The surface covered by this nanobody lay on a Lactobacillaceae reductase (possibly just one domain of it), where several strands, including the N-terminal one, met the end of a helix and nearby loops. Nothing was tested at the bench: both the structures and the effects on binding were computed.

Target sequence: MLYKYKKDYEKIVMGFLSYLTDFKNIRNLKDEMKLYNQTDEYQIFLYRPEPDQDFVGIVGIQMTEQFVMLRYISLAPNYRDQQNEFNLLADLAHAFPNDEVLATPEYARLLSDFTRQNHG

Starting nanobody: QVQLVESGGGLVQAGDSLTLSCAASGRTFSVYDMGWFRQHPGKEREFVASINQYGDSTYYADSVKGRFTISRDDVKNMVYLQMNSLKPEDTAVYYCAADSFRLSGGKPSNIDYWGQGTQVTVSS

Predicted starting complex, target first:
């Protein structure tokens, strides 16, 4: 299940972002949070498998007029496997039923594998 | 940013049925739990019904169970409340609500978005 970022959850989101290599640098992390606090073009969602669980990850996107661009996924260590990534991607597709989801080069293979699994 | 606009309220007689509609705007409607609240004259808003973001879990106040049904259409960005076997005590202003975290349990605090309300009046 995906949940739209609220400022109350800023520290949780920063924690998950810090797992990503680019955001181990505190200046990069703070600059990224400015995007989510100041603009609707960049959106970030918190992820948990069930409503009664703690958040276990995040997904960052960029919204365009025609597409939703998947920018990154960050999951807690115990959830870093393909099935949890696919479950998150299924929730992302549900969140944007009228949009095509695309990925940056880093996530293009993951999205392709997800799409192939859902057709097979 | 989500805007919610209710419609379908009106004056009906006890025993009648009525369907309320809530039109939602925004590209991220599907990530919200949706619900209906009502406000009796001189009282606080009270929970009526909610439906989770997937449409597969619903929750009802005891006073409306078996009579009211909530549903949603995420392609059309619509939420519905089918009200059957209406009673005079159902008279209230009905509000559509959206919350990105959870509406189950019927607490009106921390709701992200409210509609303007639609009046339902049930005469005896």
């Amino acid at each position: 299940m995906l949940y739209k970022y609220k400022k109350d959850y800023e520290k949780i989101v920063m924690g998950f972002l810090s797992y990503l290599t680019d955001f181990k640098n505190i200046r990069n992390l703070k600059d990224e949070m400015k995007l989510y606090n100041q603009t609707d073009e960049y959106q970030i969602f918190l992820y948990r498998p069930e409503p009664d669980q703690d958040f276990v990850g995040i997904v960052g996107i960029q919204m365009t007029e025609q597409f939703v661009m998947l920018r990154y996924i960050s999951l807690a260590p115990n959830y870093r496997d393909q099935q949890n990534e696919f479950n998150l991607l299924a929730d992302l597709a549900h969140a944007f039923p009228n949009d095509e989801v695309l990925a940056t080069p880093e996530y293009a293979r993951l999205l392709s594998d997800f799409t192939r699994q859902n057709h097979g | 940013q989500v805007q919610l606009v209710e419609s379908g309220g009106g004056l009906v007689q006890a025993g009648d049925s009525l369907t309320l509609s809530c039109a939602a705007s925004g590209r991220t409607f599907s990530v919200y739990d949706m619900g209906w609240f009502r406000q009796h004259p001189g009282k606080e808003r009270e929970f009526v019904a909610s439906i989770n973001q997937y449409g597969d879990s619903t929750y009802y106040a005891d006073s409306v169970k078996g009579r009211f049904t909530i549903s949603r259409d995420d392609v059309k960005n619509m939420v519905y409340l089918q009200m059957n076997s209406l009673k005079p005590e159902d008279t209230a202003v009905y509000y559509c609500a959206a919350d990105s975290f959870r509406l189950s349990g019927g607490k009106p605090s921390n709701i992200d978005y409210w509609g303007q309300g639609t009046q339902v009046t049930v005469s005896s």

Numbering runs sequentially along each chain, not by an antibody scheme. Every swap was made in the incumbent, meaning the best binder so far.

With p.Val31Ala in CDR1, p.Tyr54Phe in CDR2, and p.Ser100Thr and p.Phe101Leu in CDR3, predicted association with the target deteriorated. Neither the starting design nor this mutant could be placed reliably, leaving no contacts to explain why.

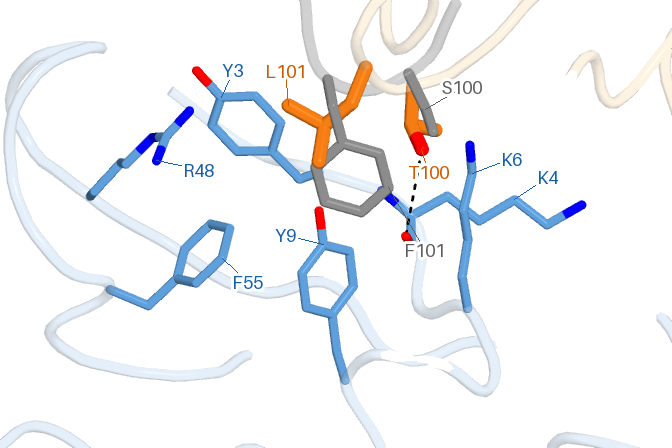
The swaps p.Phe101Leu and p.Ser100Thr, old side chains gray and new ones orange, with target Tyr3, Lys4 and Lys6 in blue. Throughout, dashed lines are the polar contacts of just the one model drawn; some don't hold up in repeat predictions, and the text doesn't count them.

When p.Gln53Arg was introduced into CDR2, modelled binding declined. The swap added length and positive charge, but the binding geometry remained unsettled.

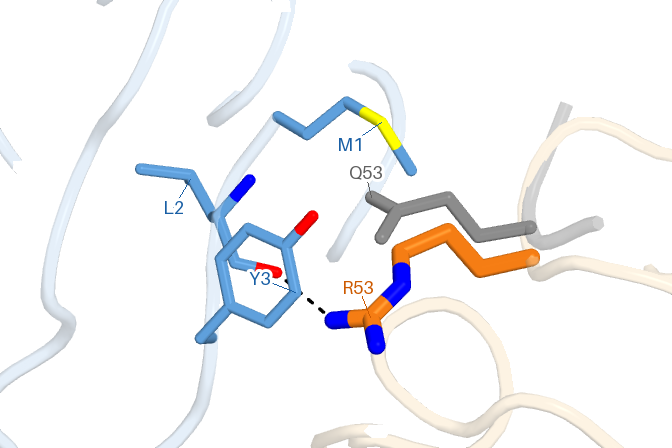
The p.Gln53Arg swap with target Met1, Leu2 and Tyr3.

Given p.Tyr54Ser, p.Ser100Glu and, also in CDR3, p.Asn110Leu, affinity was expected to decrease. Without a trustworthy placement, the lost ring, new charge and added hydrophobic group were all suspects.

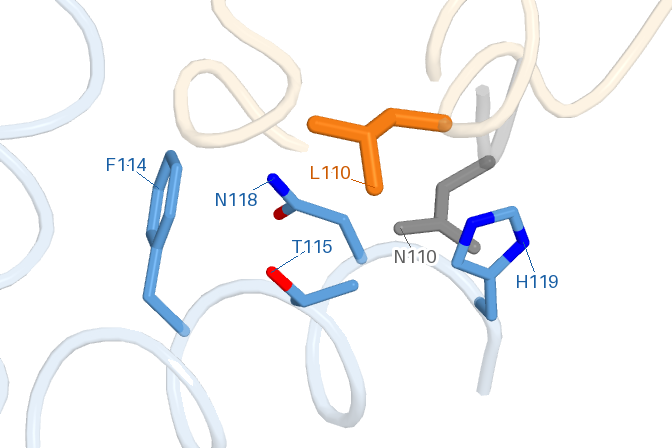
The p.Asn110Leu swap with target Phe114, Thr115 and Asn118, the old binder overlaid on the new pose.

For p.Val31Ala, p.Asp99Glu and p.Phe101Leu, the model expected binding to fall. Two hydrophobic side chains shrank and a CDR3 acid lengthened, again without an interpretable interface.

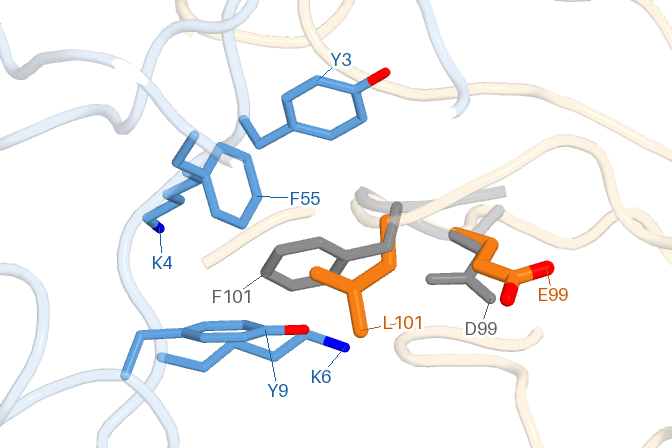
The p.Phe101Leu and p.Asp99Glu swaps with target Tyr3, Lys4 and Lys6.

Relative to the incumbent, p.Tyr54Val, p.Ser100Val and p.Phe101Tyr were predicted to disfavor complex formation. Where the branched valines and new hydroxyl sat was uncertain, and the starting design stayed.

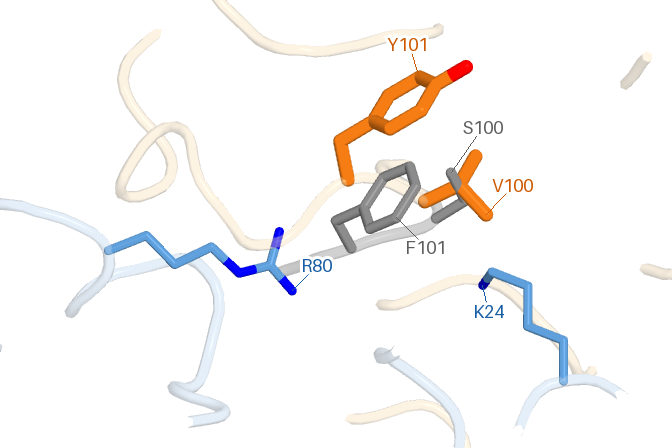
The p.Phe101Tyr and p.Ser100Val swaps with target Lys24 and Arg80, the old binder overlaid on the new pose.

With p.Thr28Ser in CDR1, computed association seemed to hold. This mutant could be placed, with its serine, a methyl smaller than threonine, resting against target Phe96. The swap was not kept.

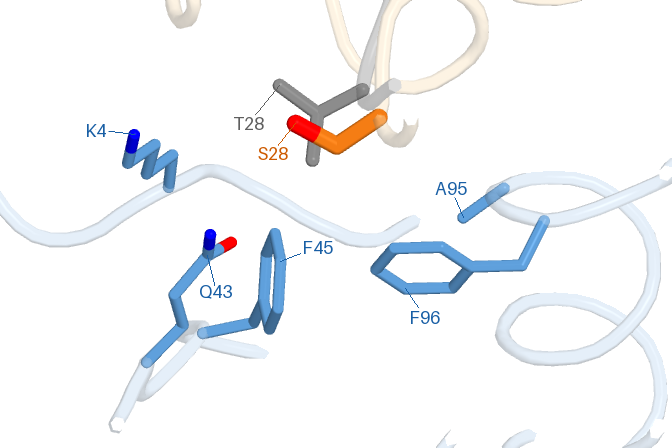
The p.Thr28Ser swap with target Phe45, Ala95 and Phe96.

When p.Ser30Pro went into CDR1, predicted binding improved, making this mutant the incumbent. The serine had no dependable placement, whereas proline lay against target Ala95 and Pro97 at the helix end. Its ring may have supplied nonpolar surface or steadied the loop.

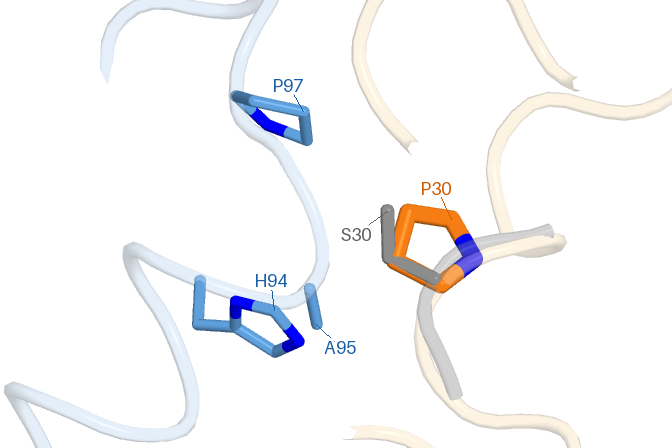
The p.Ser30Pro swap with target His94, Ala95 and Pro97.

Following p.Gln53Arg, p.Ser100Gln and p.Phe101Ile, affinity was expected to increase, and all three were carried forward. Arg53 kept the glutamine's contact with target Met1, its hydrogen bond to the Leu2 backbone and its main-chain bond to His94, while also reaching Tyr3. Ser100 had only grazed the target, but Gln100 packed against target Tyr3 and Lys4 and hydrogen-bonded to the Lys4 backbone. Ile101 retained target Tyr3 while giving up Lys6, Tyr9 and Phe55, and binder Thr28 picked up target Lys4.

Longer polar side chains plausibly suited this strand because they could lie along it and reach its backbone. No swap earned individual credit, though, and Arg53 alone had been unfavorable in the starting design.

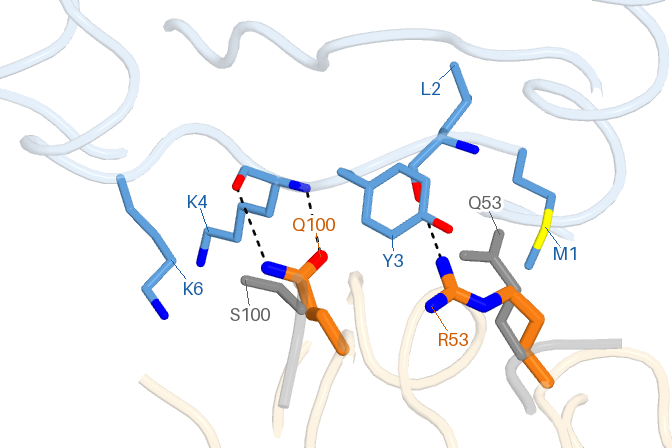
The p.Gln53Arg and p.Ser100Gln swaps with target Met1, Leu2, Tyr3 and Lys4.

Compared with the incumbent, p.Thr28Val, p.Arg53Lys and p.Ile101Pro were predicted to disfavor the complex strongly. Thr28 had touched target Lys4, Phe45 and Phe96, and the other two had shared target Tyr3, but the mutant had no reliable placement. Losing a hydroxyl, losing the guanidinium or constraining CDR3 with proline could each have contributed.

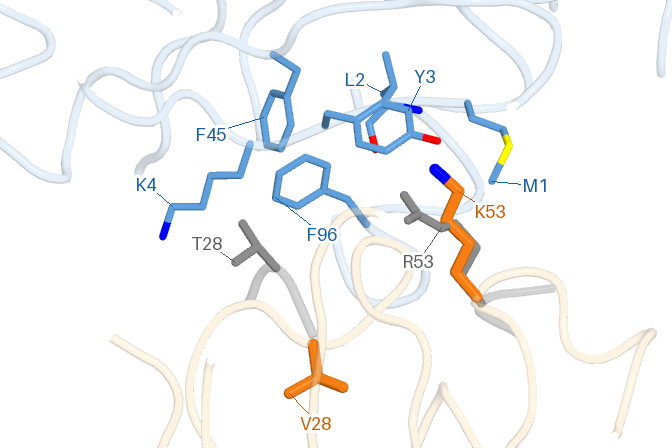
The p.Arg53Lys and p.Thr28Val swaps with target Met1, Tyr3 and Phe96, the mutant overlaid on the earlier pose.

For p.Pro30Gly, p.Val31Ile, p.Asn110Glu and p.Asp112Glu, the model expected binding to rise, and this mutant took over. Gly30 exchanged proline's packing for a backbone-to-backbone hydrogen bond with target Ala95, perhaps helped by glycine's flexibility and the amide hydrogen that proline lacks. Ile31, a carbon larger than valine, kept target Ala95 and reached Phe45.

In CDR3, position 110 made no lasting contact either way, and Glu112 preserved the salt bridge to target Lys6. Framework Asp74 gained target Pro97, while binder Thr28 lost Lys4 and Phe45 and binder Arg53 lost Tyr3. A better CDR1 fit was a reasonable reading, although no mutant isolated it.

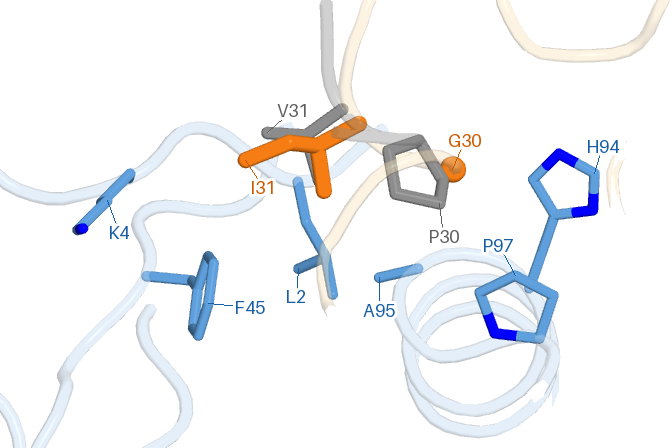
The p.Val31Ile and p.Pro30Gly swaps with target Phe45, Ala95 and Pro97.

With p.Thr28Ser in this background, modelled association improved, and the swap was kept. Both residues leaned on target Phe96, so the contacts did not explain the gain. The same swap had been neutral earlier, suggesting that its value depended on the surrounding sequence.

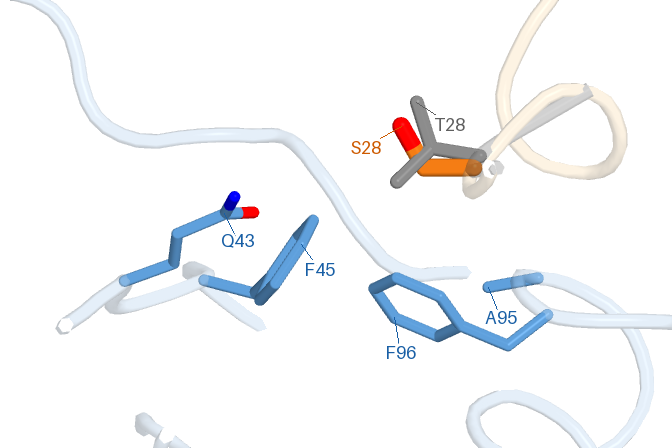
The p.Thr28Ser swap with target Gln43, Phe45 and Phe96.

When p.Phe29Trp, p.Ile31Leu, p.Tyr54Ala and p.Ile101Thr were introduced, predicted binding declined sharply. Tyr54 had covered target Met1 and His94 and hydrogen-bonded to Asp91, whereas alanine merely brushed His94. Thr101 lost target Tyr3, and binder Glu112 lost its salt bridge. In CDR1, position 29 remained marginal and Leu31 added target Leu2, so the CDR2 and CDR3 losses looked the likelier causes.

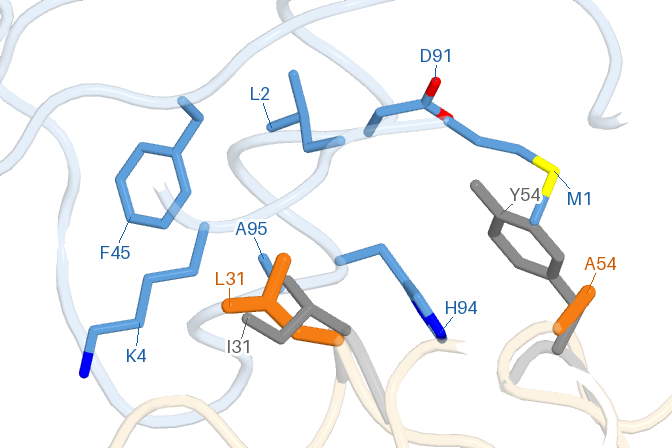
The p.Ile31Leu and p.Tyr54Ala swaps with target Met1, Phe45, Asp91 and His94.

Given p.Arg53Gln, p.Gln100Ser, p.Ile101Phe and p.Arg102Val, affinity was expected to decrease greatly. The incumbent's Arg53 touched target Met1, Leu2 and, once again, Tyr3, but Gln53 kept only the main-chain bond to His94. Ser100 lost the glutamine's packing and its bond to target Lys4, and framework Asp74 left Pro97. Position 102 had no persistent partner before or after. Phe101 added target Lys6 and Tyr9, and binder Arg27 bonded to the target's Phe67 backbone, apparently too little to offset a looser hold on the N-terminal strand.

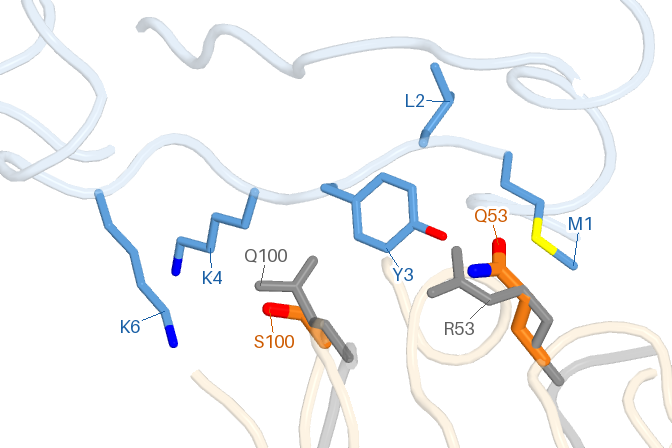
The p.Arg53Gln and p.Gln100Ser swaps with target Met1, Leu2, Tyr3 and Lys4.

For p.Tyr54Asp, the model expected binding to fall. Aspartate only skimmed target His94, losing the ring's packing there and on Met1, along with the hydrogen bond to Asp91. That target acid may also have repelled the new carboxylate. As a lone swap, this was the most direct evidence for Tyr54.

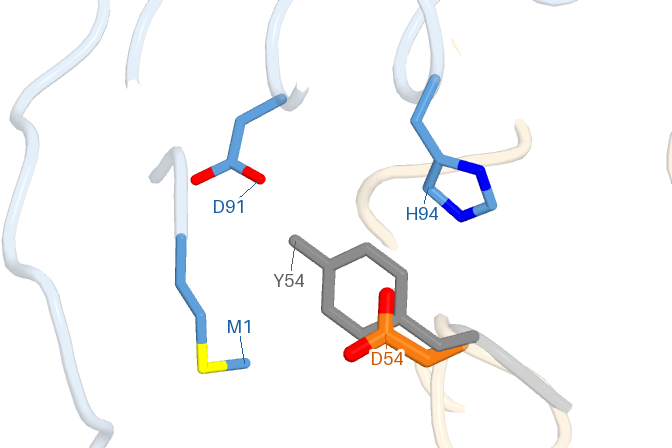
The p.Tyr54Asp swap with target Met1, Asp91 and His94.

Relative to the incumbent, p.Arg27Gln, p.Phe29His, p.Gly30Arg and p.Ile31Thr were predicted to disfavor complex formation severely. Arg27 had lain against target Met63, bonded to the Thr64 backbone and paired with Asp99, while Gly30 and Ile31 had held target Ala95. With CDR1 rewritten, the binder could not be placed convincingly. Lost charge at 27, crowding at 30 and polarity at 31 were all possible reasons.

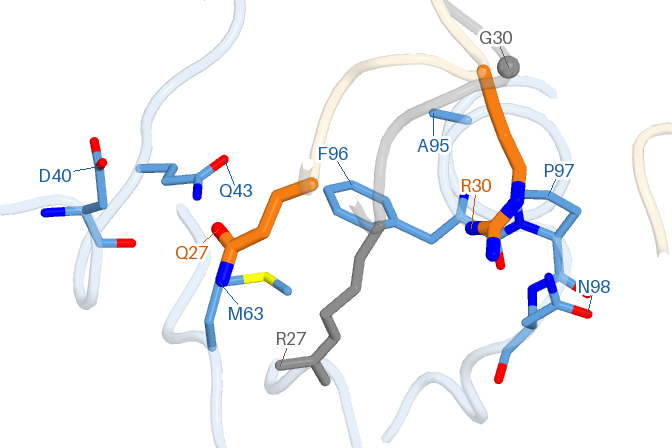
The p.Arg27Gln and p.Gly30Arg swaps with target Met63, Ala95 and Pro97, the mutant overlaid on the earlier pose.

With p.Ser28Thr, p.Arg53Ser and p.Ile101Arg, computed association deteriorated. Thr28 still met target Phe96, but Ser53 retained only its main-chain bond to His94, and Arg101 let go of Tyr3. Binder Ile31, Tyr54 and Gln100 also lost packing against target Phe45, Met1 and Lys4, respectively. New polar links, from binder Gly30 to His94, Gln100 to Leu2 and Glu112 to Lys4, seemingly could not compensate.

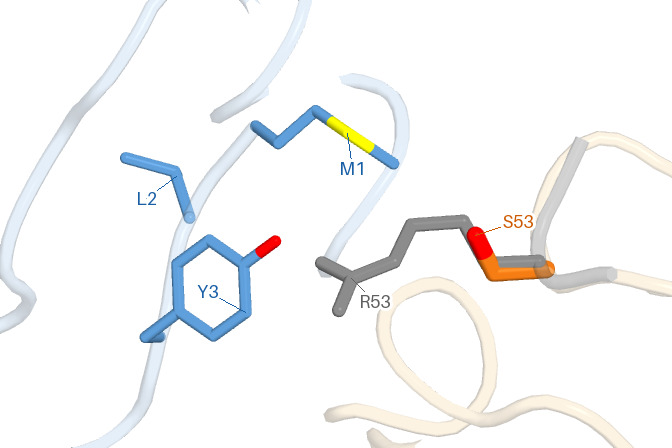
The p.Arg53Ser swap with target Met1, Leu2 and Tyr3.

The best design overall carried p.Thr28Ser, p.Ser30Gly, p.Val31Ile, p.Gln53Arg, p.Ser100Gln, p.Phe101Ile, p.Asn110Glu and p.Asp112Glu. It was predicted to bind far better than the start, with a confidently modelled interface.

Final sequence: QVQLVESGGGLVQAGDSLTLSCAASGRSFGIYDMGWFRQHPGKEREFVASINRYGDSTYYADSVKGRFTISRDDVKNMVYLQMNSLKPEDTAVYYCAADQIRLSGGKPSEIEYWGQGTQVTVSS

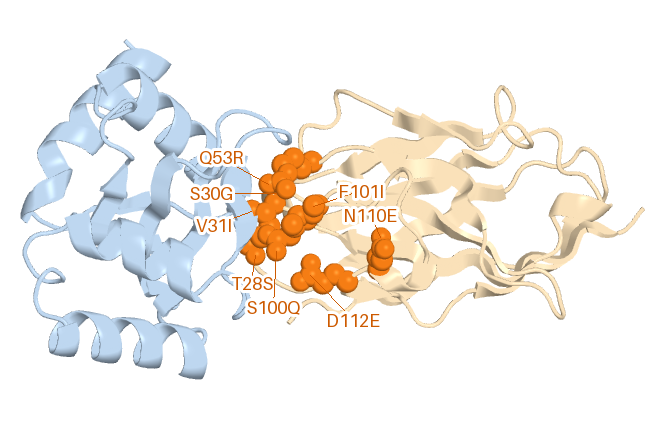
The whole final complex, target pale blue and binder pale orange, with side chains that differ from the start as orange spheres.

Along the target's N-terminal strand, the predictions favored long side chains that both packed and bonded to backbone, namely binder Arg53 and Gln100, accompanied by hydrophobic Ile101 on target Tyr3 and an acid at 112 facing target Lys6. At binder position 54 they favored tyrosine, with its ring on target Met1 and His94 and a hydrogen bond to Asp91.

In CDR1 the preferred combination was Arg27 opposite target Asp99, small Ser28 against Phe96, Gly30 bonded to Ala95, and Ile31 reaching Phe45. Framework Asp74 and Val75 added contacts with target Pro97 and Asn98. The predictions argued against an acid at 54 and, on evidence from combined swaps only, against shortening 53, 54 or 100, putting proline or polar residues at 101, or rewriting CDR1 wholesale.